# Mutating a nanobody against acyl carrier protein

The target is acyl carrier protein from Rhodovibrio: MTTFEQVREVLASTLQLGDSVKTFTPETGLLDEIPEFDSMAVVNVVAGLEEHFDIVIDDEELTAEHFATLGSLTVFVDDKLTANAA

The starting nanobody, numbered sequentially along its chain: QVQLVESGGGSVQAGGSLRLSCAASGSTISDYAMAWFRQAPGKGREGVAVINSDASYADAVKGRFTISQDNAKNTLYLQMNSLKPEDTAMYYCAAKRKNPNNPFVVFGPRNAYWGQGTQVTVSS

Predicted starting complex, target first:
Amino acid sequence: MTTFEQVREVLASTLQLGDSVKTFTPETGLLDEIPEFDSMAVVNVVAGLEEHFDIVIDDEELTAEHFATLGSLTVFVDDKLTANAA
Amino acid sequence: QVQLVESGGGSVQAGGSLRLSCAASGSTISDYAMAWFRQAPGKGREGVAVINSDASYADAVKGRFTISQDNAKNTLYLQMNSLKPEDTAMYYCAAKRKNPNNPFVVFGPRNAYWGQGTQVTVSS
Repeated sequence: MTTFEQVREVLASTLQLGDSVKTFTPETGLLDEIPEFDSMAVVNVVAGLEEHFDIVIDDEELTAEHFATLGSLTVFVDDKLTANAA
Repeated sequence: QVQLVESGGGSVQAGGSLRLSCAASGSTISDYAMAWFRQAPGKGREGVAVINSDASYADAVKGRFTISQDNAKNTLYLQMNSLKPEDTAMYYCAAKRKNPNNPFVVFGPRNAYWGQGTQVTVSS
């Protein structure tokens, strides 16, 4: 599975979105776009990403742009995976 | 820098209520974003409620759980009403120092402070 597909699955499970995530594209808006993506959603999505990808995410490295779209979140995760692949 | 000790867990029948407490020492909790997490056996840790400026809740507990804090007692609370067997888990208090320039809060195992947990068991 691609990183995009894996991030999409993490969103589906943590936000309980079900099969509706199959219509998501890299341009799909998240923060301030869907009502399920509130403050608690950020906490749980980050925890889900950390667990699924076995990475560490610090809130100091997160910006609103990372959560703007599914694509921008995917790029963030790809960057973390590249940085941790030592 | 901050130490967290949870209490108030126990066994209760479905429909019952419990109030969890998280006593903090070493720092003032008003400087921290505070949260409750829970972990059921064989499952991952999940966030239940967070308070930074406002309270936010997981969908599964909305309307039943209330997070609050008493800065004078340096204590975080979770009021749990209408408990269900699905609420059975170890409940953890977490703290992360507030950054007023960053609206995001991450409660990771190495970048937040955690208590040792208090068990909540809800029987049918």

All structures and effects on binding here are computed by modelling the interface, and none is measured.

## Y57V/F104T/N111R

What does Y57V/F104T/N111R do to the starting design?

It brings a predicted loss. In the binder's CDR3 loop, F104 nestles among target L31, V42, L62, T63, A64 and F67, a largely hydrophobic patch that threonine only grazes. R111 trades a hydrogen bond to the target backbone for a salt bridge with target D58, position 57 stays peripheral, and two hydrogen bonds disappear elsewhere. Losing the ring is the likeliest cause, though the mutations are not separated.

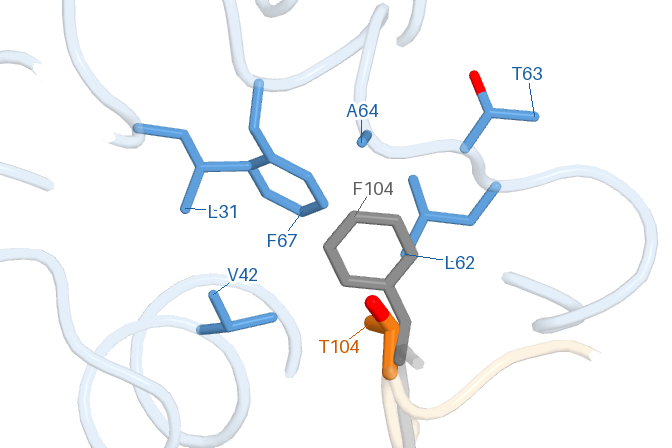
F104T with target L31, V42, L62, T63, A64 and F67 (old side chain gray, new orange, target blue). Dashes in these pictures mark polar contacts in a single prediction; a bond that most other predictions lack is treated as absent in the text.

## S56D/V106P

How does S56D/V106P fare?

The prediction is a loss, and the starting design remains the incumbent. Binder S56, in CDR2, hydrogen-bonds to the backbone of target M40, while the backbone of binder V106 bonds to target D59. The variant cannot be placed reliably, but proline's missing amide hydrogen and an added negative charge against an acidic target are both plausible liabilities.

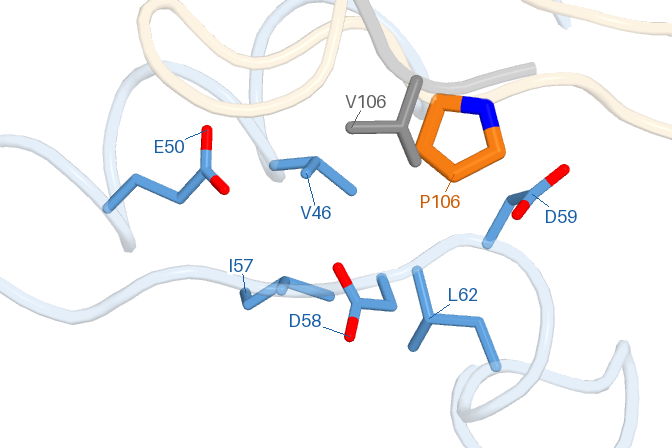
V106P among target V46, E50, I57, D58, D59 and L62.

## V106T/N111L

What comes of V106T/N111L?

A predicted gain makes this variant the incumbent. Binder T106 keeps valine's contacts with target V46 and D59 and adds hydrogen bonds to the backbone of I57 and D59, as suits a similarly shaped side chain bearing a hydroxyl. Binder L111 gives up asparagine's bond to target I57 and rests against V56 and D58. Either mutation could be responsible.

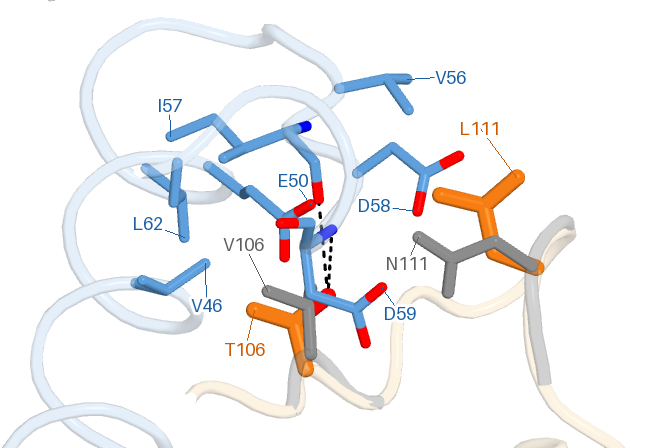
V106T/N111L beside target V46, V56, I57, D58 and D59.

## V50S/G108D

Does V50S/G108D help or hurt?

It yields a predicted gain, and both mutations are kept. Binder S50, in CDR2, retains little of valine's contact with target M40. In CDR3, D108 lies against target E50 and V56, and binder R110 now reaches V56 too. The added packing may outweigh the repulsion between aspartate and glutamate.

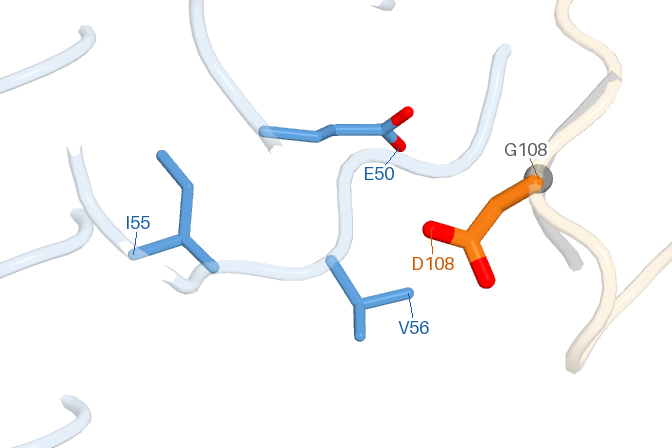
G108D near target E50, I55 and V56.

## F104R

What happens with F104R alone?

The predicted loss is large, so phenylalanine stays. Arginine holds on to target T63 and F67 but loses L31, V42, L62 and A64. As with the earlier threonine, a polar side chain seems a poor substitute for a ring on this hydrophobic patch.

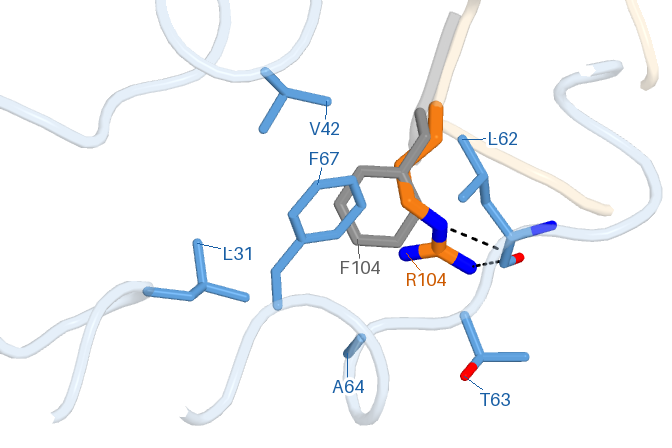
F104R with target L31, V42, L62, T63, A64 and F67.

## F107L/D108N/R110W

How does F107L/D108N/R110W compare with the incumbent?

It suffers a large predicted loss and is dropped. In the incumbent's CDR3, F107 touches target V43, D108 touches target E50 and V56, and R110 also meets V56. With no dependable model of the new complex, the contacts cannot say which mutation does the damage.

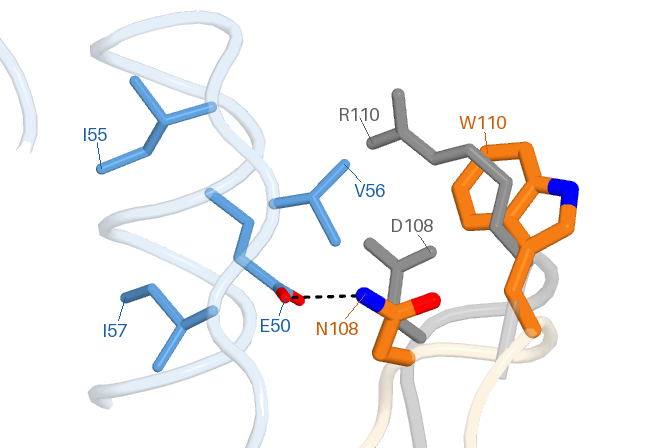
D108N/R110W beside target E50, I55, V56 and I57.

## K96R/V105F

What is the effect of K96R/V105F?

A large loss is predicted, and neither mutation is kept. Binder R96 preserves lysine's salt bridges to target D58 and D59, and binder F105 presses on target V43, which valine only brushed. However, neighbouring F104 loses target L31. The added bulk may nudge that ring out of place, although the contact changes look modest for such a loss.

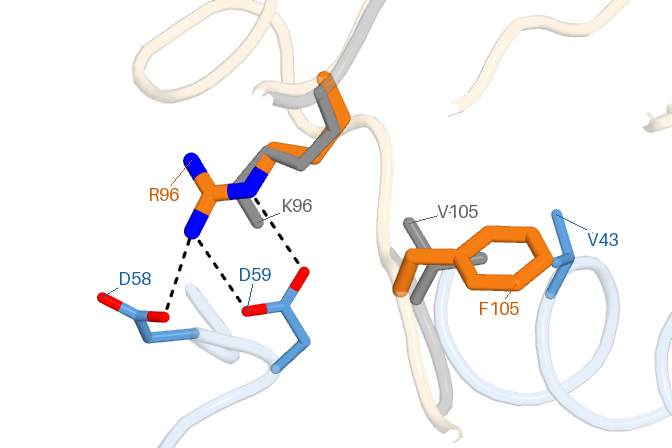
K96R/V105F with target V43, D58 and D59.

## F107Y

Does the hydroxyl added by F107Y matter?

Predicted binding is essentially unchanged, so the incumbent stands. Both rings sit against target V43, and the hydroxyl gains no hydrogen bond to the target.

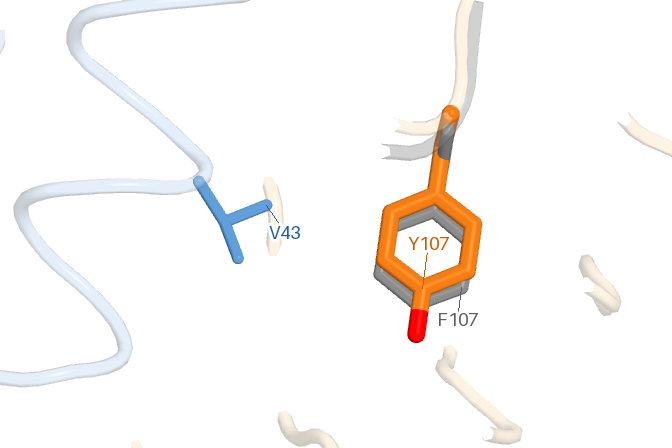
F107Y next to target V43.

## D108H

Where does D108H leave the design?

It comes out ahead, a predicted gain that is carried forward. Histidine keeps aspartate's packing against target E50 and V56 without setting a negative charge beside E50. Relief of that repulsion is the natural explanation.

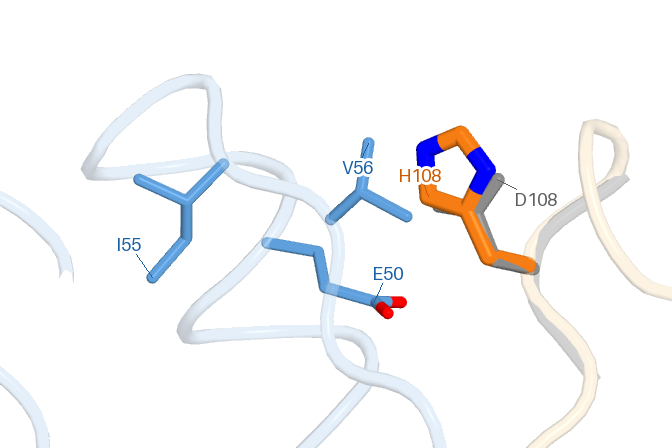
D108H near target E50, I55 and V56.

## Y57D/T106L

What follows from Y57D/T106L?

The pair is set aside after a large predicted loss. Binder position 57 only skims target D38 and M40 either way. L106 touches more of the target, adding I57, D58 and L62, but cannot make threonine's side-chain hydrogen bonds. Binder K96 also loses its bridge to target D58, while H108 and L111 lose target E50 and V56 respectively, suggesting that leucine displaces the loop.

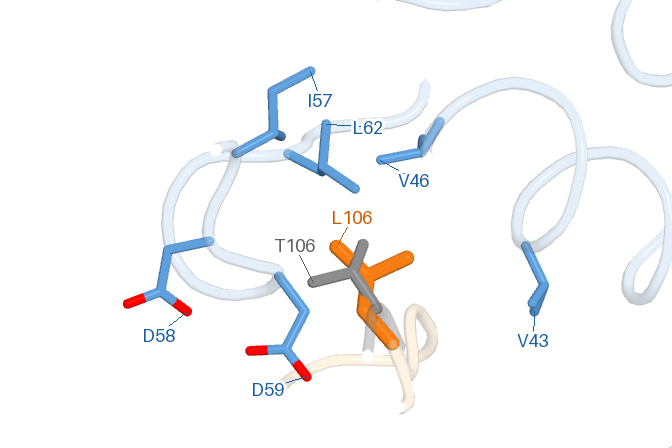
T106L among target V43, V46, I57, D58, D59 and L62.

## Y57I/T106H

And Y57I/T106H, at the same positions?

Here too the predicted loss is large, and the incumbent holds. Binder position 57 remains marginal. H106 reaches target A47 and hydrogen-bonds to E50, but threonine's bonds to the target backbone vanish, and binder L111 leaves target V56. The new bond apparently does not replace the old ones.

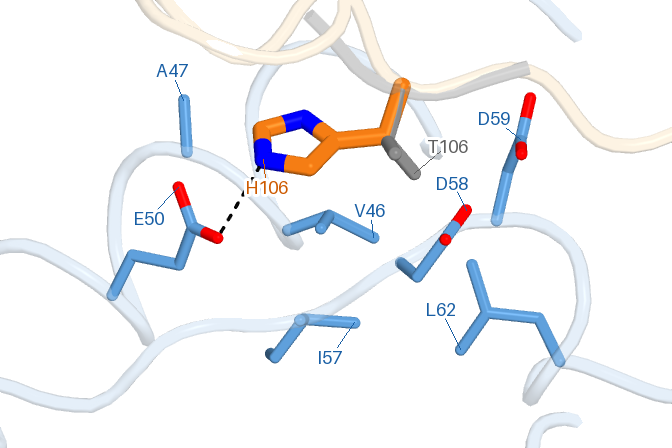
T106H among target V46, A47, E50, I57 and D59.

## S56N/N102Y/L111V

How does S56N/N102Y/L111V turn out?

With a predicted gain, it becomes the incumbent. Binder N56 stays against target M40 but moves its hydrogen bond to S39. Binder Y102 exchanges a bond to the backbone of target D59 for packing against D59 and E60, and V111 keeps target D58 while releasing V56. Binder T106 settles against target I57 and D58, though its own backbone no longer bonds to D59. No single mutation can take the credit.

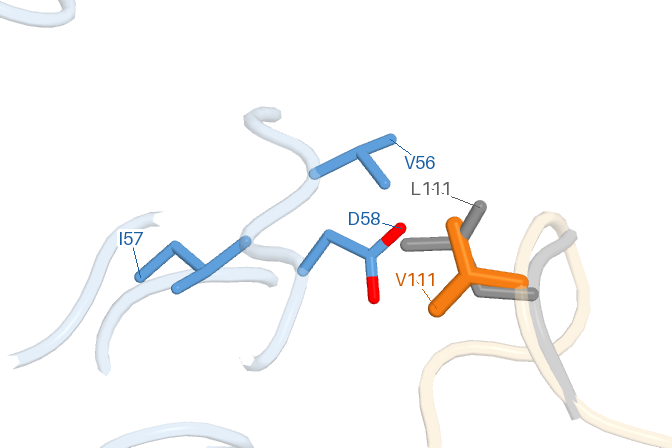
L111V beside target V56, I57 and D58.

## S50Q/Y102L/T106K

What does S50Q/Y102L/T106K change?

It produces a large predicted loss and is discarded. In the incumbent, S50 hardly meets target M40, Y102 covers target D59 and E60, and T106 bonds to the target backbone. The variant's placement is too uncertain to show what replaces these contacts.

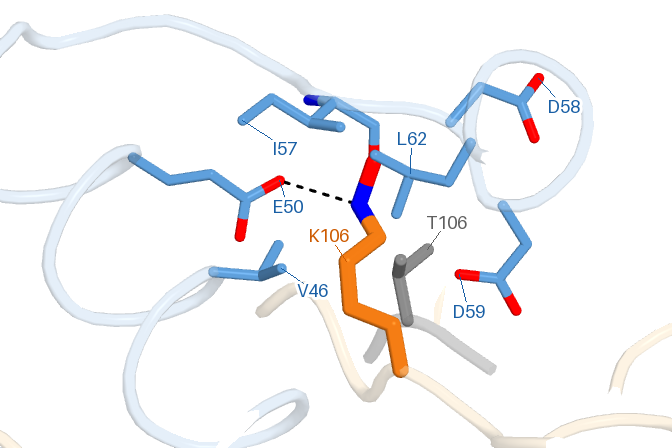
T106K with target V46, E50, I57, D58, D59 and L62.

## K96Y/H108W

What about the aromatic pair K96Y/H108W?

The result is a large predicted loss, leaving the incumbent in place. Tyrosine cannot reproduce lysine's salt bridges to target D58 and D59, and tryptophan may be too bulky where histidine meets target E50 and V56. Both ideas are inferences, since no trustworthy complex emerges.

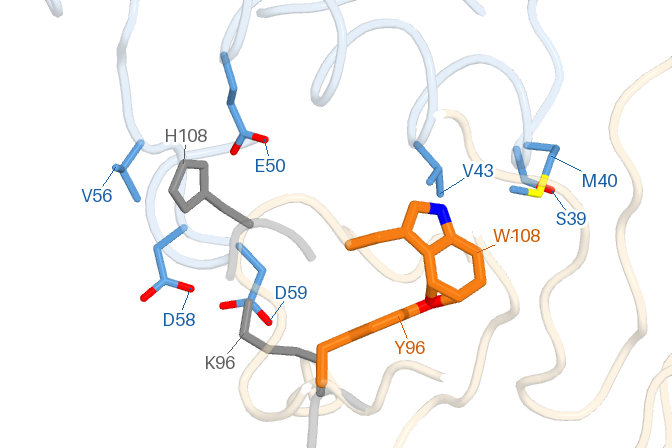
K96Y/H108W laid onto the incumbent's pose, with target residues including E50, V56, D58 and D59.

## T106K

How does T106K behave by itself?

This mutation alone gives a large predicted loss and is not kept. Lysine might seem suited to target D58 and D59, but threonine lies close against them and bonds to the backbone of I57 and D59. A long, charged chain probably cannot fit there, though the modelling settles on no clear arrangement.

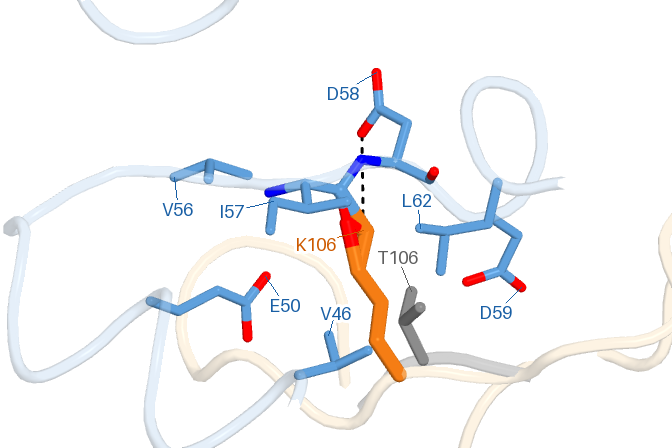
T106K among target V46, E50, V56, I57, D58 and D59.

## T106P

What does T106P do at that position?

Proline incurs a large predicted loss, so threonine remains. It touches target D59 and L62 but gives up V46, I57, D58 and both hydrogen bonds. New packing between binder K96 and target D59 apparently cannot compensate.

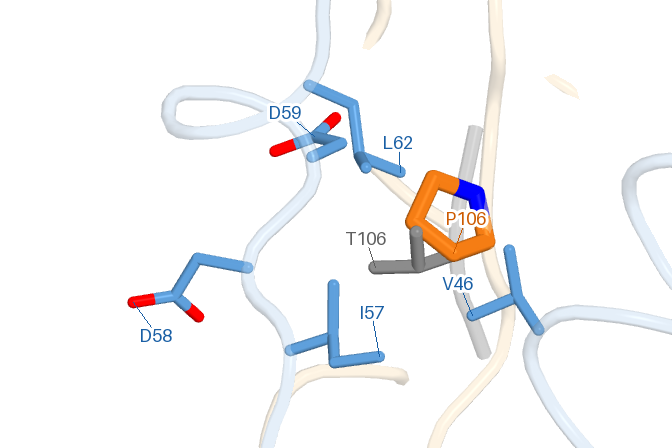
T106P with target V46, I57, D58, D59 and L62.

## The resulting design

Which design comes out best?

The last incumbent carries V50S/S56N/N102Y/V106T/G108H/N111V. It shows a large predicted gain over the start, and its interface is modelled with confidence.

Its sequence: QVQLVESGGGSVQAGGSLRLSCAASGSTISDYAMAWFRQAPGKGREGVASINSDANYADAVKGRFTISQDNAKNTLYLQMNSLKPEDTAMYYCAAKRKNPNYPFVTFHPRVAYWGQGTQVTVSS

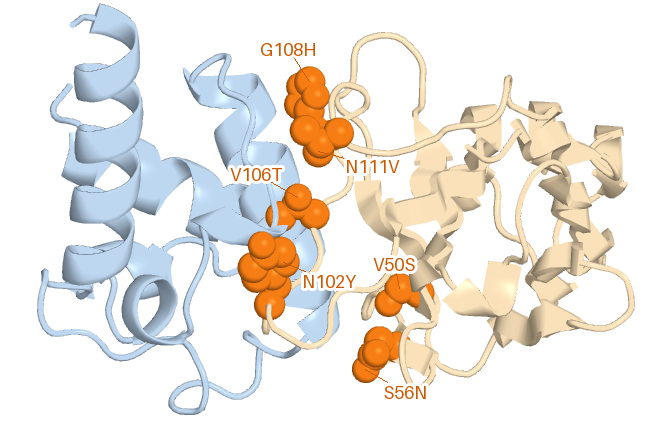
The whole final complex, with the target pale blue, the binder pale orange and side chains that differ from the start as orange spheres.

## What the target wants

What do the predictions favor in a binder?

They favor an interface carried mainly by CDR3. Single mutations give the firmest support to phenylalanine at 104, on the hydrophobic patch around target L31, V42, L62 and F67; threonine at 106, bonding to the backbone of target I57 and D59; and histidine over aspartate at 108, beside target E50. Position 107 accepts phenylalanine or tyrosine against target V43.

Combined mutations give weaker support to binder K96 bridging target D58 and D59, Y102 lying on target D59 and E60, a modest hydrophobic residue at 111, and N56 bonding to target S39. In the framework, F37 meets target V43, while R45 and K62 pair with target E50 and D38.

The predictions disfavor polar replacements for the ring at 104, larger residues or proline at 106, and a negative charge next to target E50 where histidine could sit. Although the target is acidic, positive charge at 104 or 106 brings a large predicted loss: shape and hydrogen bonding appear to matter more there.